The target is arsenate reductase from Pseudomonadota.

Target sequence: MITIYGIKNCNSMKKAFDWLAANGIEYHFHDYKKSGIDVATLERWASEAGWKKLLNTQGLTWRGLEESEKQDIDAARAIALMVAKPSLIKRPVIEGGRQLLVGLDESAFAAALKD

Starting nanobody, numbered sequentially along the chain: QVQLVESGGGLAQAGGSLRLSCAASGRTFSIIEMAWFRQPPGKEREFVAAGYWDGPSTYYADSVKGRFTISRDNAKNTVYLQMNSLKPEDTAVYYCAAEVSSRSPDGGLEIYWGQGTQVTVSS

Folding the sequences together gives this model.
């Protein structure tokens, strides 16, 4: 079962959906805005890919954090922030292939999702 | 891309209310998140409130929780900030901001800002 996580109205998500459809890959979409994300899922992702790869620091939610919230972040604090504010999670995240995929990278998609 | 115009600022008495509006135009279909920031006199711009363009989640700075409410009317491409129980400390220029999905191949983000609207709360 391939699951793609993210925010539906994002251009990187549109490109990911288009790529999956063009390659005949069935998937379930998990919308962060509707369903949030649980701690166990983020802990698994952080263990596999590293919390730094998961953290989105380019958006408004990151910009809105107080300086004390941004200093000396470790895995536990990063996960807590991403659970509370899912806009801090990079998108797409794709589970169910040969490896966890974080971000839009079509050659990585092919390596993980195609034979 | 996206243009943002704030309105609704002005003078209020402590304990009073104001409602700010932020009208968005341009590539509004690409908006992911809207936020309000404020810049008090002599201080750096600080976060006030944010919400998804098309979802229910909202976030507030601790200093405004329970007093301010962010909302939206997507038919009008407008985000609001209802400010109740105003304090002199809420005096600032209030800025609307939009997080927009980039059209670039790497799928990045762009941040757009309005020009701001002054809110002054007298004691």
């Amino acid at each position: 079962m391939i699951t793609i996580y993210g925010i539906k109205n994002c251009n990187s998500m549109k490109k990911a959906f288009d790529w999956l459809a063009a390659n005949g890959i069935e998937y379930h979409f998990h919308d962060y805005k509707k369903s949030g994300i649980d701690v166990a899922t983020l802990e698994r992702w952080a263990s596999e890919a590293g919390w730094k790869k998961l953290l989105n620091t380019q958006g408004l939610t990151w910009r809105g954090l107080e300086e004390s919230e941004k200093q000396d972040i470790d895995a536990a604090r990063a996960i807590a922030l991403m659970v509370a504010k899912p806009s801090l999670i990079k998108r797409p995240v794709i589970e169910g292939g040969r490896q966890l995929l974080v971000g839009l990278d079509e050659s990585a998609f092919a390596a993980a999702l195609k034979d | 891309q996206v243009q943002l115009v704030e309105s609704g600022g002005g003078l209020a008495q402590a304990g009073g209310s104001l409602r700010l509006s932020c009208a968005a135009s341009g590539r509004t279909f690409s908006i992911i998140e809207m936020a309000w920031f404020r810049q008090p006199p002599g201080k750096e711009r600080e976060f006030v409130a944010a919400g998804y363009w098309d979802g229910p989640s909202t976030y507030y700075a601790d200093s405004v929780k329970g007093r301010f409410t962010i909302s939206r009317d997507n038919a009008k491409n407008t985000v609001y900030l209802q400010m109740n129980s105003l304090k002199p400390e809420d005096t600032a220029v209030y800025y609307c901001a939009a997080e927009v999905s980039s059209r670039s191949p790497d799928g990045g983000l762009e941040i757009y800002w309005g020009q701001g609207t002054q809110v002054t709360v007298s004691s």

Every structure and outcome here is a computational prediction, with no assay behind it.

Problem: Could I32R, D54E and E99A give the binder a tighter hold on the target?

Solution: No, the predicted hold is far looser. In the starting binder, I32 in CDR1 rests against target I7 and C10, while D54 in CDR2 and E99 in CDR3 form salt bridges with target K33 and R91, respectively. Alanine cannot keep the R91 bridge, and arginine brings charge to a nonpolar contact. The mutant has no reliable pose, so these are only possible causes.

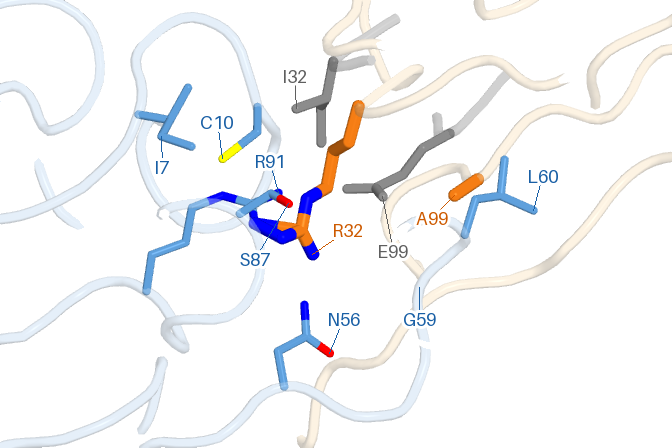
I32R and E99A near target I7, C10, L60 and R91, with old side chains gray, new ones orange and target residues blue. Only one of the repeated predictions is pictured each time, with dashes for its possible hydrogen bonds; some don't hold up in repeat predictions, and the text doesn't count them.

Problem: Would you expect I32T, Y52W and S101N to destabilise the complex?

Solution: Yes, it is likely destabilised. Tryptophan in CDR2 gives up tyrosine's hydrogen bond to target S87 but packs against target I7, K33 and S87. The smaller T32 only grazes the target, and N101 in CDR3 loses serine's hydrogen bond to the target N11 backbone. Either loss might outweigh the broader packing.

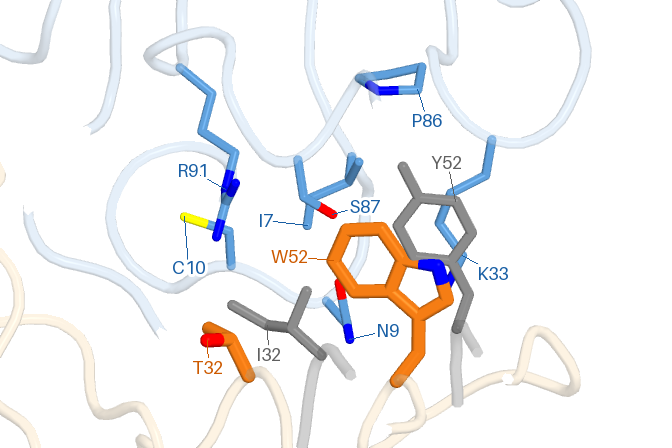
Y52W and I32T beside target I7, C10, K33 and S87.

Problem: Tell me whether Y52W alone leaves binding better or worse than in the running best.

Solution: Better, by prediction, and Y52W is carried forward. Where tyrosine packs only on target K33, the larger ring also covers target I7 and S87, which appears to be worth more than the lost hydrogen bond. The previous setback therefore points to I32T, S101N or both.

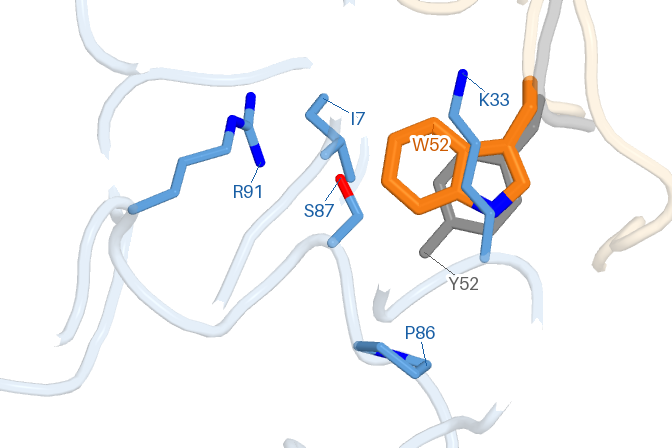
Y52W among target I7, K33, P86 and S87.

Problem: If E33M, W52F and D54G were made, would you call the result a stronger or weaker binder?

Solution: Weaker, as modelled. In CDR1, methionine trades E33's hydrogen bond to target T61 for packing on target L60. F52 keeps tryptophan's partners with a smaller ring, and G54 gains a backbone hydrogen bond to target K33. Binder Y59 and P105 lose their contacts, and no single edit can be blamed.

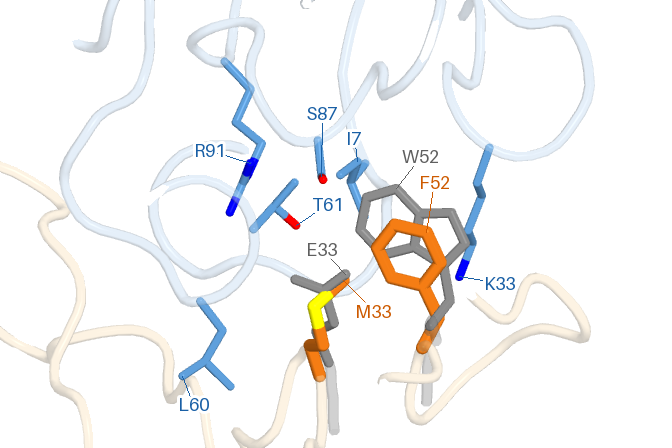
W52F and E33M near target I7, K33, L60 and T61.

Problem: Do G55P, P56I and A98P disrupt the binder's association with the target?

Solution: Yes, predicted association is severely disrupted, and no dependable pose emerges. In the running best, G55 and P56 in CDR2 and A98 in CDR3 hardly meet the target, so lost contacts explain little. Proline restricts the backbone, and adding or removing it may reshape the loops.

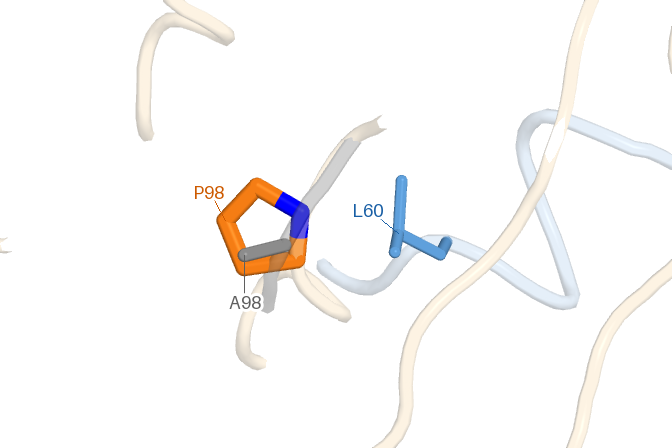
A98P beside target L60, with the mutant laid onto the earlier design's pose.

Problem: State how E99T and R103E, both in CDR3, alter the interaction with the target.

Solution: They leave the predicted interaction about the same, and neither is kept. Threonine gives up the salt bridge to target R91 but still packs on target L60 and hydrogen-bonds to its backbone. Position 103 goes from brushing target N11 to no steady contact. Binder E33 and F37 gain contacts with target L60, perhaps offsetting the missing bridge.

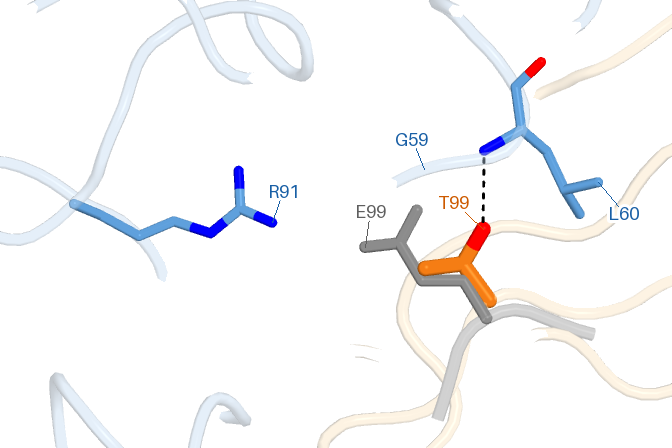
E99T beside target G59, L60 and R91.

Problem: Could Y59F, E99T and L109E give the binder a tighter hold?

Solution: Yes, a tighter hold is predicted, and all three join the running best. In CDR3, L109 merely packs on target Q58, whereas E109 hydrogen-bonds to target N56 and Q58 and takes over the R91 salt bridge. T99 retains the contacts with target G59 and L60. In CDR2, F59 sheds a hydroxyl and adds target T61 to its K85 contact, while binder E33 gains hydrogen bonds to the target L60 and T61 backbone. Relocating the acid plausibly helps, though the credit is shared.

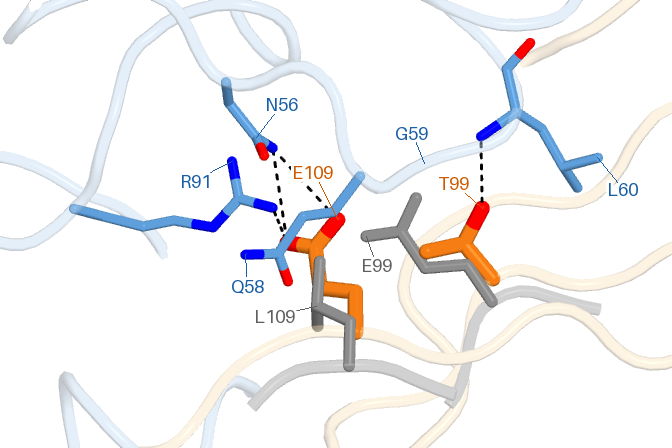
E99T and L109E near target N56, Q58, L60 and R91.

Problem: Would you expect W52Q, D54Y and A97L to destabilise the complex?

Solution: Yes, it is likely much less stable. Glutamine removes the ring that now spans target I7, K33, P86 and S87. Tyrosine adds bulk where D54's backbone bonds to target K33, and leucine may crowd target L60, which the small A97 in CDR3 already touches. Without a trustworthy pose, these explanations stay tentative.

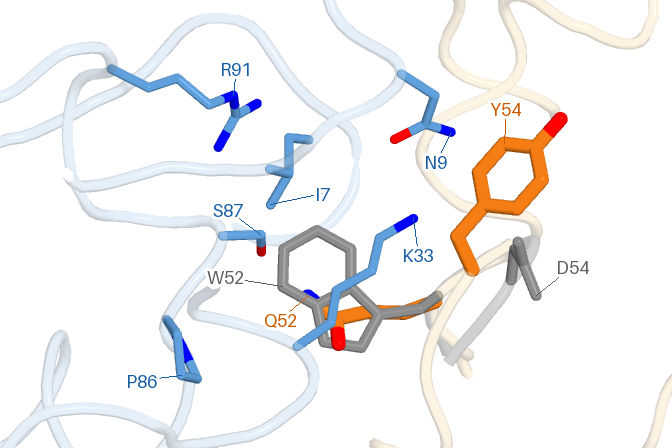
W52Q and D54Y near target I7, K33, P86 and S87, with the mutant laid onto the earlier design's pose.

Problem: Tell me whether W52Y and T99E leave binding better or worse.

Solution: Far worse, in the prediction. Y52 hydrogen-bonds to target S87 but abandons target I7 and P86. E99 regains its bridge to target R91, yet binder E33 loses its bonds to the target backbone. Both original residues return in a changed setting: with E109 present, a second acid near R91 may be unwelcome.

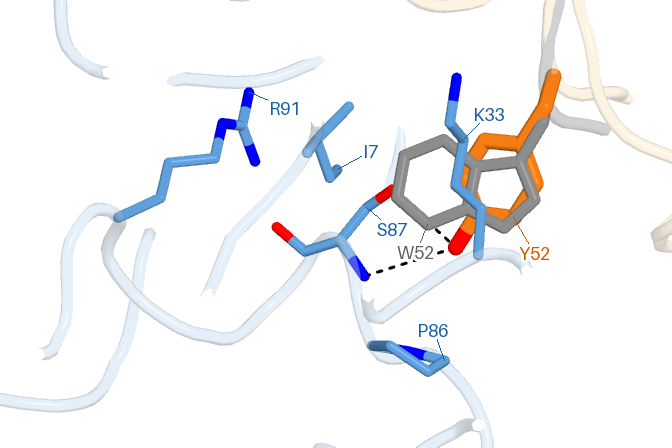
W52Y among target I7, K33, P86 and S87.

Problem: If I32M, S101I and S102Y were made, would you call the binder stronger or weaker?

Solution: Much weaker, as computed. M32 keeps target I7 and adds S87. In CDR3, however, both serines hydrogen-bond to target N11, and neither replacement does: I101 shifts from target C10 to N9, and Y102 makes only glancing contact. Binder I31 and E33 also lose hydrogen bonds. Bulky side chains may keep this loop from lying close.

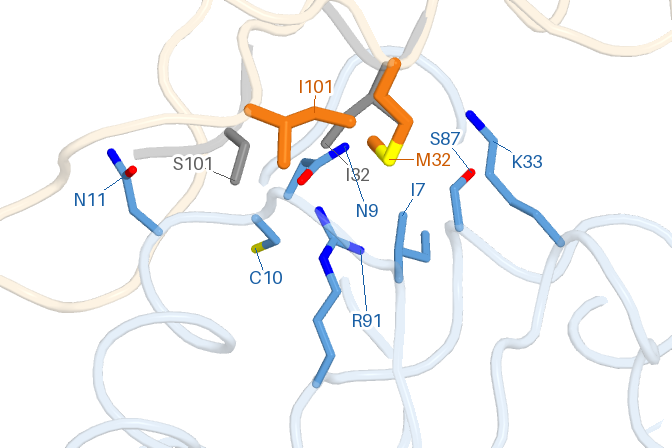
S101I and I32M near target I7, N9, C10 and N11, with the old binder laid onto the new pose.

Problem: Do W52F, F59Y and I111D disrupt association?

Solution: Yes, predicted association suffers greatly. F52 keeps tryptophan's partners, and Y59 swaps target T61 for P86. In CDR3, I111 covers target G59, L60 and R63; aspartate gains a salt bridge to R63 but leaves G59. Binder E33, T99 and E109 also lose contacts along this stretch. Charge against the nonpolar L60 may cost more than the bridge returns.

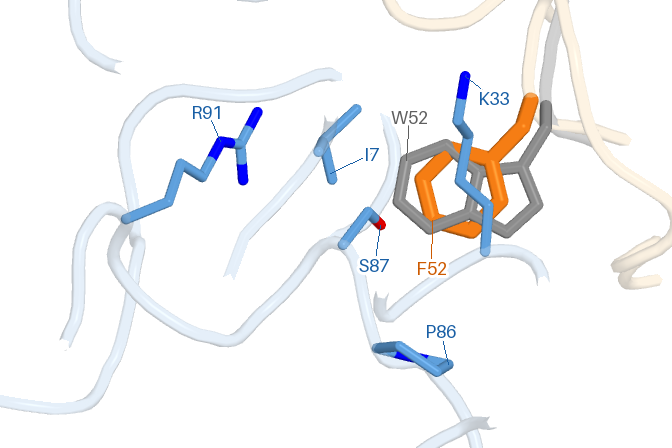
W52F beside target I7, K33, P86 and S87.

Problem: State how W52Y, F59Y and T99E alter the interaction.

Solution: The modelled interaction is greatly diminished. Y52 again trades broad packing for hydrogen bonds to target S87, and Y59 leaves target T61. Although E99 reaches target R91, binder E109 loses target N56 and E33 loses its bonds to the target backbone. W52Y with T99E already fares very poorly, so this says little about F59Y itself.

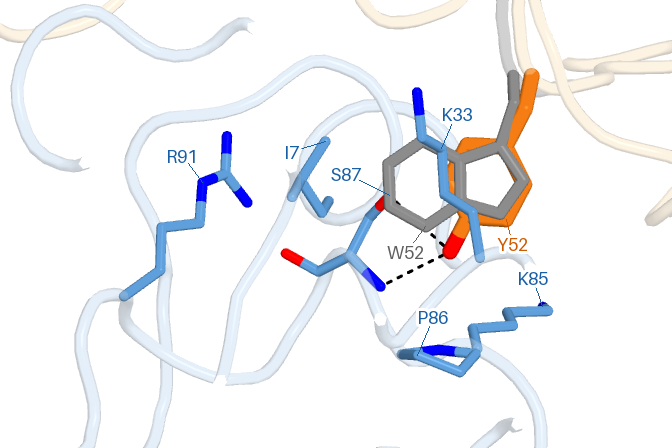
W52Y near target I7, K33, K85 and S87.

Problem: Could E33D, F59Y and S104N give a tighter hold?

Solution: No, the computed hold is looser. Binder E33 hydrogen-bonds to target L60, T61 and S87, whereas aspartate, one carbon shorter, scarcely reaches them. Y59 again loses target T61, and position 104 in CDR3 only skims target K15 either way. Lost reach is the likeliest cause, since the charge at 33 is unchanged.

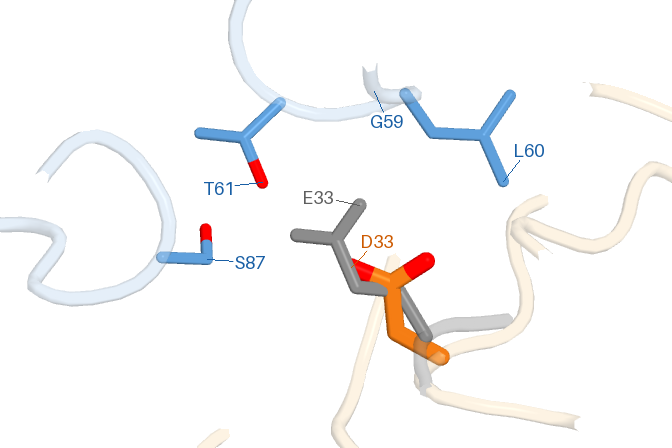
E33D beside target L60, T61 and S87.

Problem: Would you expect W52F, T99E and S101P to destabilise the complex?

Solution: Yes, it is likely destabilised. F52 keeps the same neighbours, and E99 bridges to target R91 but leaves G59. P101, lacking both a hydroxyl and a backbone NH, loses serine's bond to target N11 and its packing on C10. Binder I31 and E33 lose hydrogen bonds too, and gains such as a bridge from binder D106 to target K15 apparently fall short.

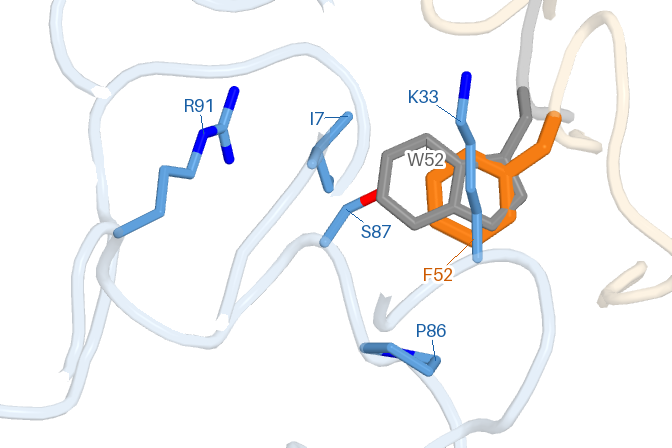
W52F near target I7, K33, P86 and S87.

Problem: Tell me whether A98V and S102T leave binding better or worse.

Solution: Better, by prediction, and both are carried forward. V98 touches target L60 as lightly as alanine does, T102 keeps the backbone hydrogen bond to target N11, and the binder's framework residue W113 loses target R63. The contacts do not explain the gain; the two beta-branched side chains may steady CDR3.

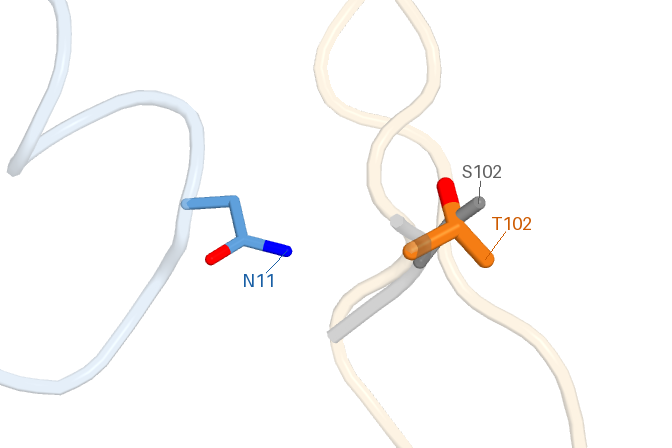
S102T beside target N11.

Problem: If W52Q, F59D and S104Y were made, would you call the binder stronger or weaker?

Solution: Far weaker, as predicted. Q52 hydrogen-bonds to target S87 but leaves I7 and P86 uncovered. D59 replaces packing on target T61 and K85 with a salt bridge to K85, while Y104 barely meets the target. Binder E33, F37 and T99 lose contacts as well. Polar bonds seem a poor exchange for the two aromatic rings.

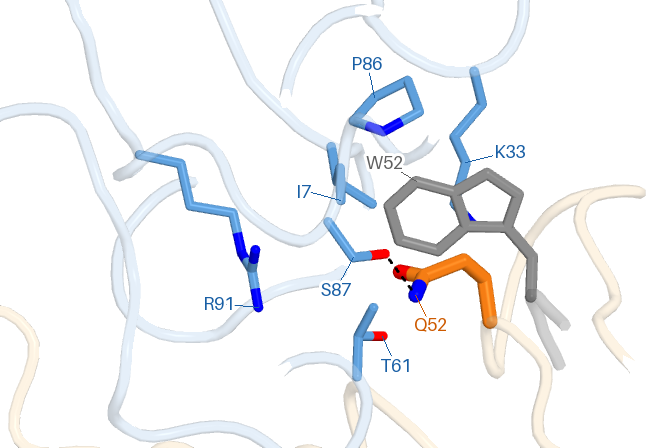
W52Q among target I7, K33, P86 and S87.

The best design overall carries Y52W, Y59F, A98V, E99T, S102T and L109E. It is predicted to bind far better than the start, with a confidently modelled interface.

Final sequence: QVQLVESGGGLAQAGGSLRLSCAASGRTFSIIEMAWFRQPPGKEREFVAAGWWDGPSTFYADSVKGRFTISRDNAKNTVYLQMNSLKPEDTAVYYCAVTVSTRSPDGGEEIYWGQGTQVTVSS

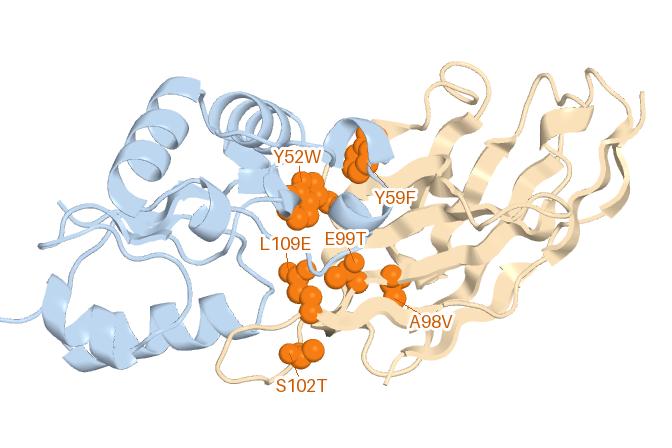
The whole final complex, with the target pale blue, the binder pale orange and side chains that differ from the start as orange spheres.

The predictions favor a large aromatic at binder position 52, spanning target I7, K33, P86 and S87; tryptophan over tyrosine is the only preference tested in isolation. They also favor a largely nonpolar cradle for target G59, L60, R63 and G64, formed by binder A35, F37, F47, A97, T99, I111 and W113. Binder I32 covers target I7, and F59 covers target T61 and K85.

The favored polar contacts depend on placement: a full-length glutamate at binder 33 for target L60, T61 and S87, another at 109 for target N56 and R91, and small residues at 101 and 102 beside target C10 and N11. Valine at 98 with threonine at 102 also helps, for uncertain reasons.

Judging mostly from combined edits, the predictions argue against shrinking the ring at 52, shortening E33, restoring E99 alongside E109, enlarging 97 or 101, moving prolines within the loops, and trading the packing at 59 or 111 for a salt bridge.